Engineer: The target is the Bacteroidales plasmid mobilization relaxosome protein MobC: MRKQLDSLPLSGYNKTDILDIRNIVRSIKFSCNDLTAVRERMRKAGYTSISTFGRDCILNTAIIERVSSEQMATLNELIRERNNLNQIARACNAGRCWSVANEASALIRKLDAAISLFNENKP

The starting design is an 81-residue minibinder: MSEEERRLYLAVLEVAARFLRGAIRVMPLAPEVKEELDALARRVEEAAANGEGDPSELSRILMDVFDRFFEAYEREREAAQ

Folding the sequences together gives this model.
Amino acid sequence: MRKQLDSLPLSGYNKTDILDIRNIVRSIKFSCNDLTAVRERMRKAGYTSISTFGRDCILNTAIIERVSSEQMATLNELIRERNNLNQIARACNAGRCWSVANEASALIRKLDAAISLFNENKP
Amino acid sequence: MSEEERRLYLAVLEVAARFLRGAIRVMPLAPEVKEELDALARRVEEAAANGEGDPSELSRILMDVFDRFFEAYEREREAAQ
């Protein structure tokens, strides 16, 4: 087949165009919950083929890029900072530093809202 | 406010600002928005870490940067949908 691909009557084509032929299969395993969520996203986006939808998502959405090791390290640091802030808030409450405890609580709500955006941004 | 309370308040602000800088870095925001918001959050983080500035004013600035961060993300999400 390799020689046949190179020898096809492909006037006006180059090897890059031939390499774009969609003829390689890979399996993806879904849980029942995963597949239900995928089908709903397909419905909302107007897709009827999971292959086409999946390929478009894999190639074109920043959300599909798994977080790099640097971005994952940043996310883990964000979770640690949220926990550190909560420890400070509890210490302030125990020490009756009410204004600081109230401020820390307000900031924790902002941090939790931001963490929720990370979860929302997961595929 | 006592000196101990001031130190705790600044510590809270430093942690929250560091968090926000990380969040700005990893979220899908326009590059110019990331730069603007990071510059503001960095000013708060640095002032708090150095024990400088009025904690109430730094808090107001940081809360505003959080709100602008959420607004910027919402605009990007709507544009992507």
């Amino acid at each position: 087949m390799r020689k046949q691909l190179d020898s096809l009557p492909l006037s006006g084509y180059n090897k890059t165009d031939i390499l774009d032929i969609r003829n390689i299969v890979r399996s993806i395993k879904f849980s029942c919950n995963d597949l239900t969520a995928v089908r709903e996203r397909m419905r909302k986006a107007g897709y009827t083929s999971i292959s086409t939808f999946g390929r478009d998502c894999i190639l074109n959405t920043a959300i599909i890029e798994r977080v790099s090791s640097e971005q994952m390290a940043t996310l883990n640091e964000l979770i640690r900072e949220r926990n550190n802030l909560n420890q400070i808030a509890r210490a302030c409450n125990a020490g009756r530093c009410w204004s600081v405890a109230n401020e820390a609580s307000a900031l924790i709500r902002k941090l939790d809202a931001a963490i929720s955006l990370f979860n929302e941004n997961k595929p | 406010m006592s000196e101990e309370e001031r130190r705790l308040y600044l510590a809270v602000l430093e942690v929250a600002a560091r968090f926000l800088r990380g969040a700005i870095r990893v979220m899908p925001l326009a590059p110019e928005v990331k730069e603007e918001l990071d510059a503001l959050a960095r000013r708060v983080e640095e002032a708090a870490a150095n024990g400088e500035g009025d904690p109430s004013e730094l808090s107001r600035i940081l809360m505003d940067v959080f709100d602008r961060f959420f607004e910027a993300y919402e605009r990007e999400r709507e544009a992507a949908q």

Where do they meet?

Analyst: Binder helices 1 and 3 lie against a mostly helical target surface. Its hydrophobic residues include Leu78, Leu85, Ile88, Leu107, Leu111 and Phe118, with charged Glu81, Glu103, Lys110 and Glu120 nearby. All structures and outcomes here are computed, and no binding has been measured.

Engineer: Take Gly22 to Leu with Ser59 to Phe in the binder. What is the expected outcome relative to the start?

Analyst: Likely improved, so this becomes the working design. Gly22 hardly reaches the target, whereas leucine rests against target Thr74, Glu77 and Leu78. Phe59 gives up serine's hydrogen bond to target Glu103 but covers that residue and Leu107. More buried surface plausibly helps, though neither swap can be credited alone.

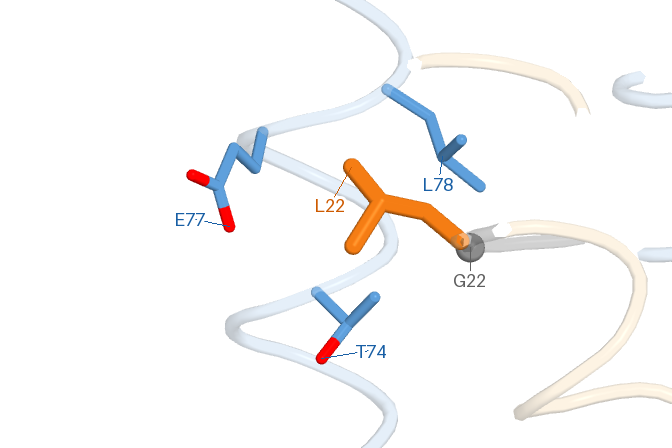
Gly22 to Leu beside target Thr74, Glu77 and Leu78, with the old side chain gray, the new one orange and target residues blue. Here and below, any dashes link polar atoms that lie close in one sampled model; the text goes by what most predictions agree on, which may be fewer bonds.

Engineer: Do Leu22 to Ser and Leu62 to Met improve, impair or maintain binding?

Analyst: They likely maintain it, and the working design stands. Ser22 replaces leucine's packing with a hydrogen bond to target Glu77, while binder position 62 only grazes target Leu107 either way. Position 22 apparently accepts a small polar group too.

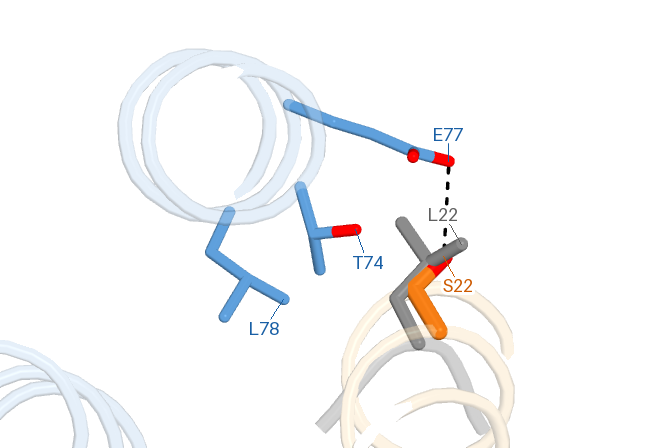
Leu22 to Ser near target Thr74, Glu77 and Leu78.

Engineer: Does Val15 to Met with Val26 to Leu weaken or strengthen binding?

Analyst: It weakens predicted binding greatly, so neither is kept. Met15 leaves target Glu81, holds Leu85 and reaches Asn84 and Ile88. Leu26 adds target Gln71 to valine's Thr74 and Phe118, and binder Arg18 loses its packing against target Glu81. The longer side chains may disturb how helix 1 sits.

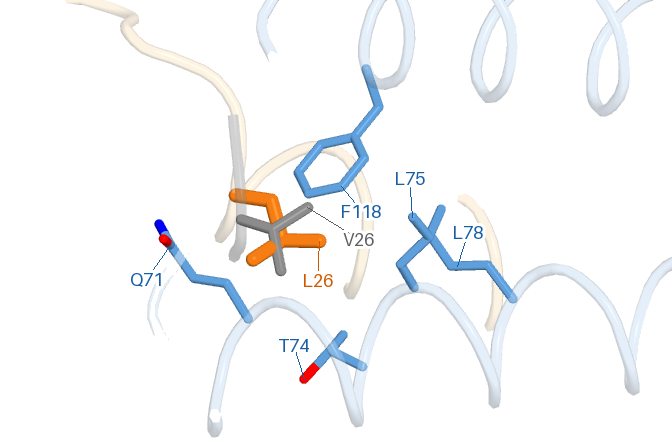
Val26 to Leu among target Gln71, Thr74, Leu75, Leu78 and Phe118.

Engineer: Does Val15 to Ile with Arg43 to Glu strengthen binding?

Analyst: Yes, predicted binding strengthens, and both carry forward. Valine meets target Glu81 and Leu85; isoleucine meets Glu81 and Asn84, adding a carbon while keeping valine's branching near the backbone. Binder position 43, on helix 2, has no lasting target contact before or after. Ile15 is the easier explanation, but an indirect effect of Glu43 remains possible.

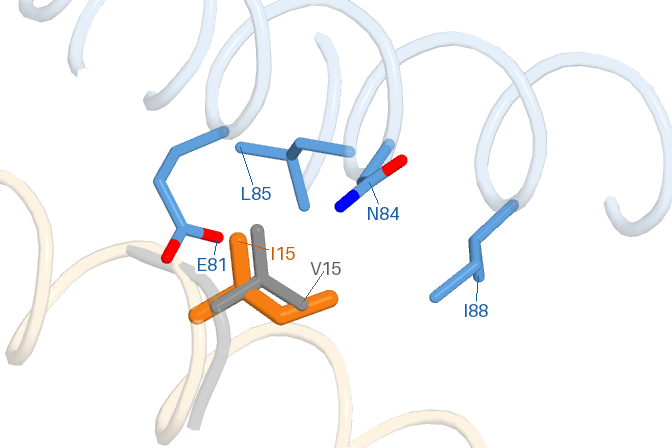
Val15 to Ile beside target Glu81, Asn84, Leu85 and Ile88.

Engineer: How should Val12 to Ala with Val26 to Ala compare with the working design?

Analyst: Binding is likely improved, and both join it. Val12 sits against target Leu85, Ile88 and Ala104, while alanine only skims Leu85, Ile88 and Leu107. Ala26 keeps target Phe118 and releases Thr74, and binder Met63 and Phe66 lose target Leu107. Lost contacts don't explain a gain. Perhaps alanine, which favors helices, lets helix 1 settle better; Ile15 now meets target Glu81, Asn84, Leu85 and Ile88.

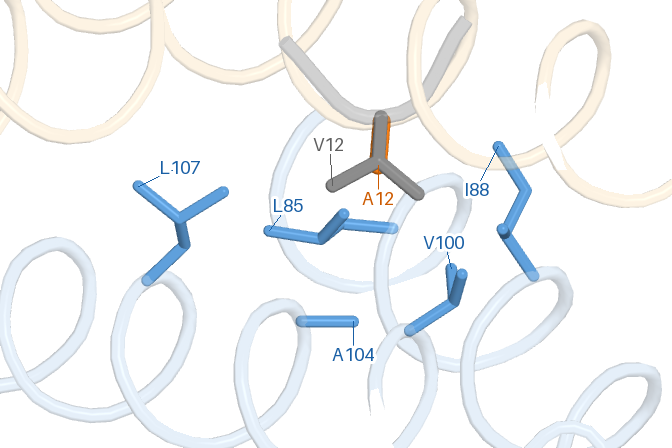
Val12 to Ala near target Leu85, Ile88, Val100, Ala104 and Leu107.

Engineer: What is your estimate for Ile15 to Arg with Ala23 to Gln?

Analyst: It likely impairs binding severely and is set aside. Arg15 holds none of isoleucine's contacts, although Gln23 reaches target Leu78 more fully than alanine. The binder shifts, breaking its Arg18 salt bridge to target Glu81 and its Tyr9 hydrogen bond to target Glu103. A long, charged side chain probably suits the partly hydrophobic patch poorly.

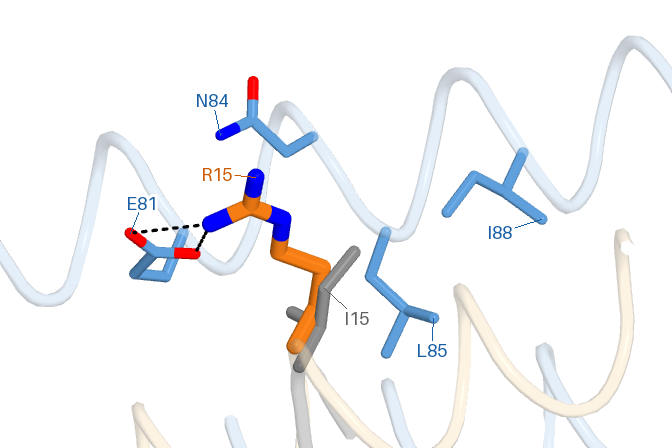
Ile15 to Arg by target Glu81, Asn84, Leu85 and Ile88.

Engineer: Is binding weaker or stronger with Ile15 to Asn and Phe66 to Gln?

Analyst: Far weaker in the prediction, so both are dropped. The binder can't be placed reliably, leaving no new contacts to read. Ile15 had covered target Leu85 and Ile88, and Phe66 had lain against target Lys110 and Leu111. Polar amides may be poor replacements for hydrophobic groups on both contact helices.

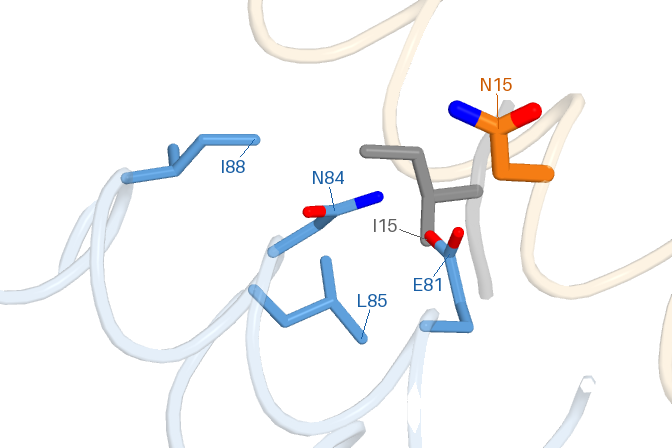
Ile15 to Asn with target Glu81, Asn84, Leu85 and Ile88.

Engineer: Do Ile15 to Leu and Tyr73 to Phe strengthen binding?

Analyst: No, expected binding gets much weaker, and the working design stays. Leu15 retains target Asn84 and Ile88 but loses Glu81 and Leu85. Phe73, lacking tyrosine's hydroxyl, keeps target Leu117 and adds Asn121. Leucine is isoleucine's size but branches farther out, so shape may matter at binder position 15, though Phe73 could contribute.

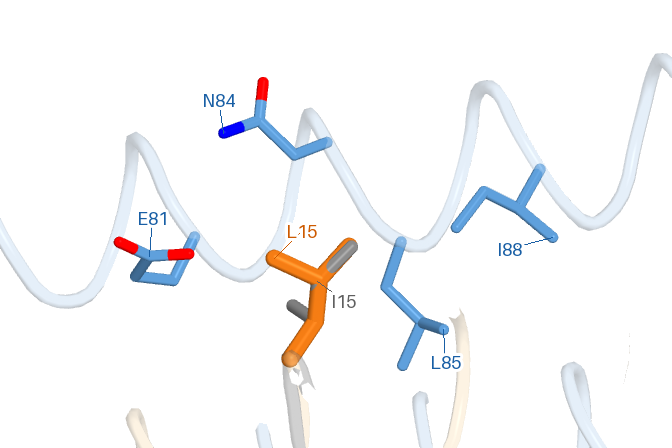
Ile15 to Leu against target Glu81, Asn84, Leu85 and Ile88.

Engineer: What outcome do you expect from Phe19 to Val with Pro28 to Lys?

Analyst: Likely heavily impaired, so neither is adopted. Phe19 spans target Leu78, Glu81, Leu111, Ala114 and Ile115, and valine falls short of Ala114 and Ile115. In the binder's loop, Lys28 loses proline's contact with target Asn121. An underfilled pocket is a plausible cause, as is a looser loop.

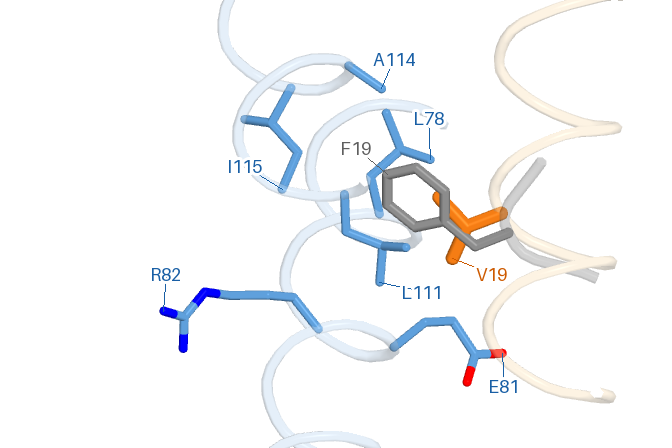
Phe19 to Val among target Leu78, Glu81, Arg82, Leu111, Ala114 and Ile115.

Engineer: Would Phe19 to Tyr with Leu62 to Phe improve, impair or maintain binding?

Analyst: It likely impairs it greatly, and both are discarded. No dependable bound arrangement emerges. Tyrosine would bring a hydroxyl into phenylalanine's largely hydrophobic pocket, where it may lack a partner. Phe62 also adds bulk where leucine only brushed target Leu107, so the cause is uncertain.

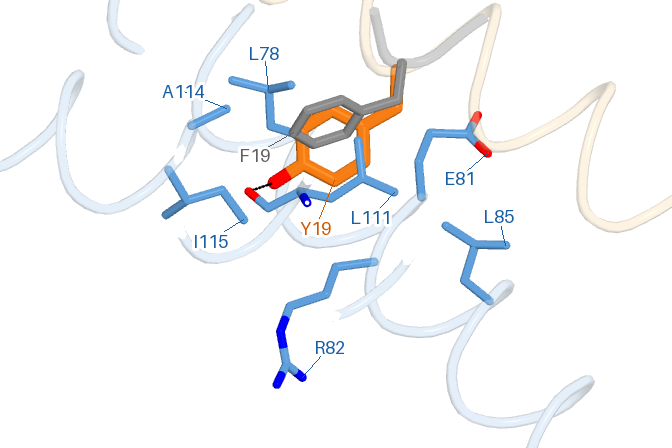
Phe19 to Tyr among target Leu78, Glu81, Arg82, Leu85, Leu111, Ala114 and Ile115.

Engineer: Does Ile15 to Lys with Arg77 to Glu weaken or strengthen binding?

Analyst: It weakens modelled binding sharply, so the working design holds. The binder's position is too uncertain to assign contacts. Lysine puts a charge where isoleucine covered target Leu85 and Ile88. Binder Arg77 had formed a salt bridge with target Glu120, which glutamate would be expected to repel.

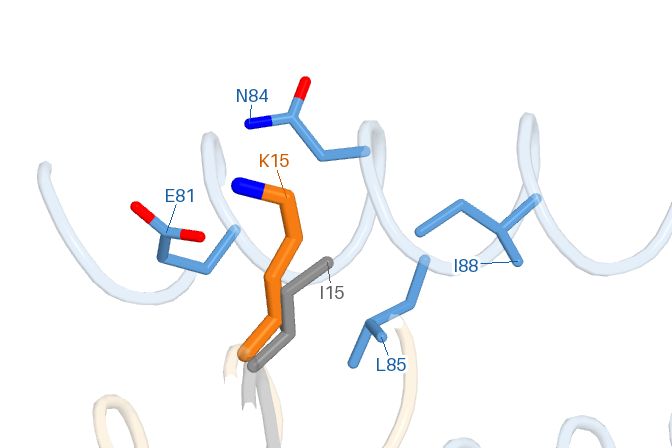
Ile15 to Lys near target Glu81, Asn84, Leu85 and Ile88.

Engineer: Is binding strengthened by Ala12 to Phe with Arg77 to Tyr?

Analyst: No, it is predicted to get much weaker, and neither stays. Phe12 presses against target Leu85, Ile88 and Leu107, which alanine only skimmed, plus Ala104 and Ile108. However, binder Tyr9 loses target Glu103, and Tyr77 trades the Glu120 salt bridge for a faint touch on target Asn121. The ring at 12 may wedge helix 1 out of place.

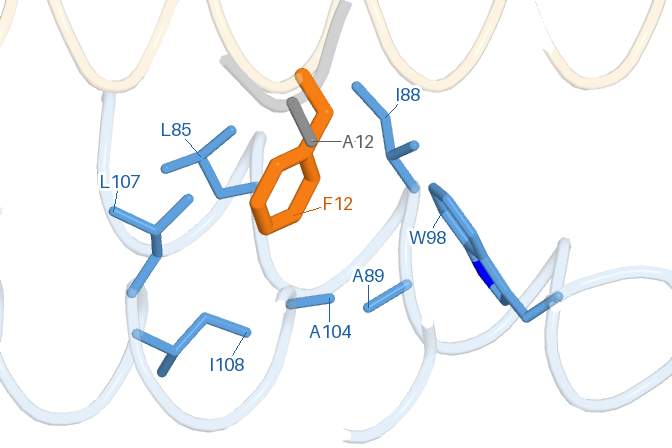
Ala12 to Phe among target Leu85, Ile88, Ala89, Trp98, Ala104, Leu107 and Ile108.

Engineer: How should Ala12 to Leu with Arg77 to Gln fare against the working design?

Analyst: Binding is likely impaired, plainly but less drastically, and both are left out. Leu12 gains packing against target Leu85, Ile88 and Ala104, yet binder Tyr9 again loses its hydrogen bond to target Glu103. Neutral Gln77 gives up target Glu120 and just brushes Asn121. Bulk at 12 and lost charge at 77 come together in both variants, so their effects can't be separated.

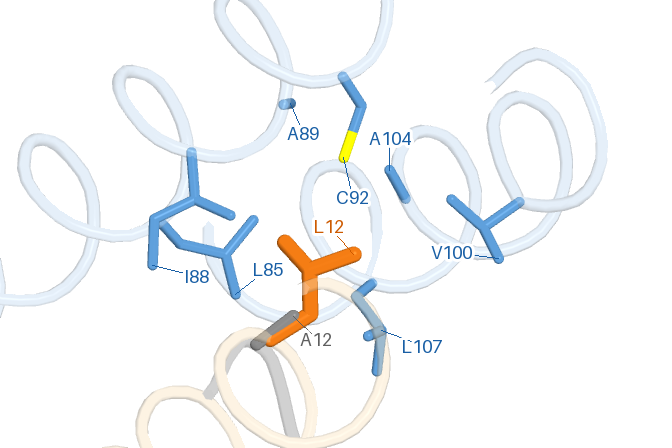
Ala12 to Leu near target Leu85, Ile88, Ala89, Cys92, Val100, Ala104 and Leu107.

Engineer: Can you estimate the effect of Phe59 to Val with Tyr73 to Val?

Analyst: It likely impairs binding by a wide margin, so neither carries forward. Val59 loses the ring's contact with target Leu107 and scarcely reaches Glu103. Val73 still meets target Leu117, but binder Met27 slips from there to Asn121, and the Tyr9 hydrogen bond goes. Valine covers less surface and is a weaker helix former, which may both matter on helix 3.

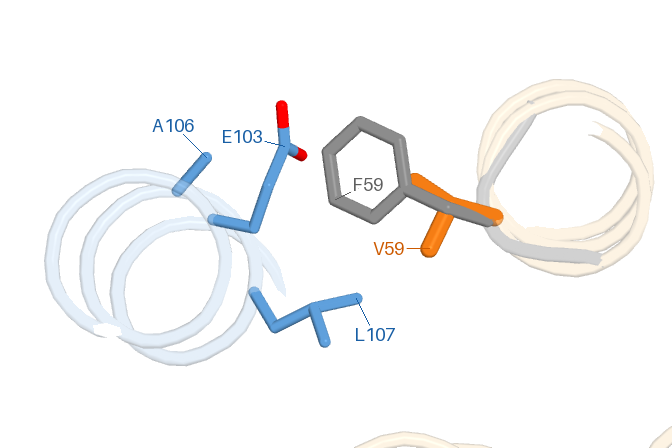
Phe59 to Val beside target Glu103, Ala106 and Leu107.

Engineer: Do Ile15 to Met and Arg18 to Ala weaken or strengthen binding?

Analyst: They weaken predicted binding greatly and aren't kept. The binder finds no convincing placement. Flexible methionine replaces the branched isoleucine, and alanine can't make Arg18's salt bridge to target Glu81. Both swaps affect the same stretch of helix 1, and either could be responsible.

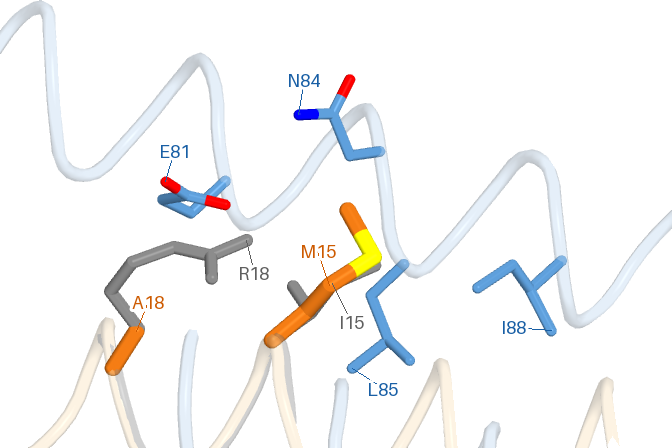
Ile15 to Met and Arg18 to Ala, laid onto the earlier design's pose, with target Glu81, Asn84, Leu85 and Ile88.

Engineer: Does Tyr9 to Lys with Met27 to Val strengthen binding?

Analyst: No, expected binding stays about the same, and the working design is unchanged. Lys9 keeps target Val100, replaces tyrosine's hydrogen bond to Glu103 with a salt bridge, and hydrogen-bonds to Ser99. Val27 loses methionine's contact with target Leu117 and only grazes Phe118. Both swaps may be tolerated, or a gain may offset a loss.

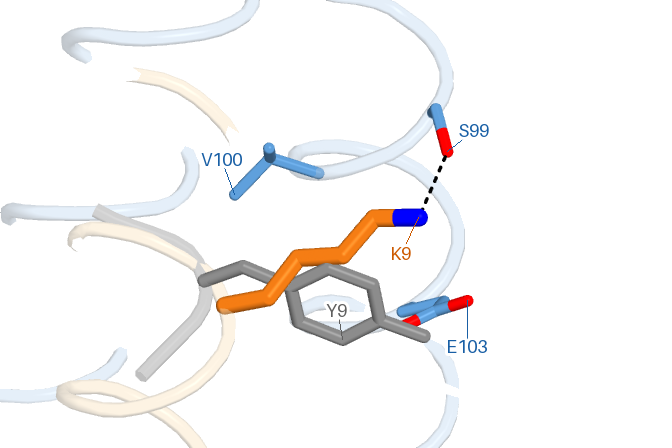
Tyr9 to Lys by target Ser99, Val100 and Glu103.

Engineer: Which design is best overall?

Analyst: The one carrying Val12 to Ala, Val15 to Ile, Gly22 to Leu, Val26 to Ala, Arg43 to Glu and Ser59 to Phe. It is predicted to bind far better than the start, with a confidently modelled interface.

Its sequence is: MSEEERRLYLAALEIAARFLRLAIRAMPLAPEVKEELDALAREVEEAAANGEGDPSELFRILMDVFDRFFEAYEREREAAQ

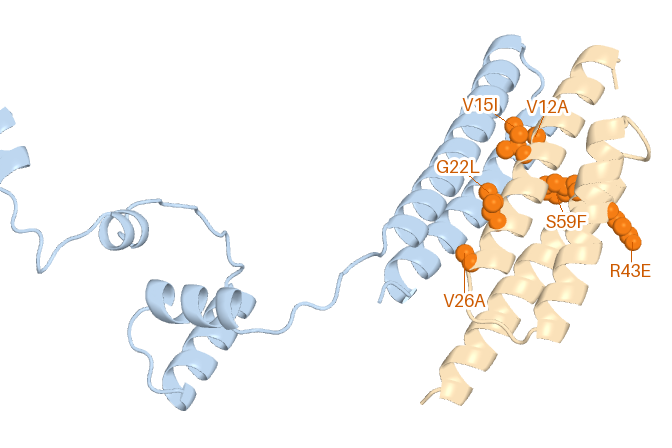
The final complex, with the target pale blue, the binder pale orange and side chains that differ from the start as orange spheres.

Engineer: What does this target want from a binder?

Analyst: The predictions favor a closely fitted hydrophobic face, though paired swaps make each preference an inference. On binder helix 1, that means isoleucine at 15 over target Leu85 and Ile88, phenylalanine at 19 between target Leu78, Leu111 and Ile115, and small residues at 12 and 26. On helix 3, they favor aromatic rings: Phe59 over target Leu107, Phe66 against Leu111, and Phe70 and Tyr73 against Leu117.

Around that face, the best design pairs binder Arg18, Asp67 and Arg77 with target Glu81, Lys110 and Glu120, respectively. Binder position 9 seems to suit tyrosine or lysine, each able to engage target Glu103, and 22 accepts leucine or serine.

The predictions argue against polar, charged or differently branched side chains at binder position 15, shrinking the rings at 19 or 59, adding a hydroxyl at 19, enlarging 12 or 26, and removing the arginines at 18 and 77. Extra contact alone doesn't reliably improve predicted binding; fit appears to matter more.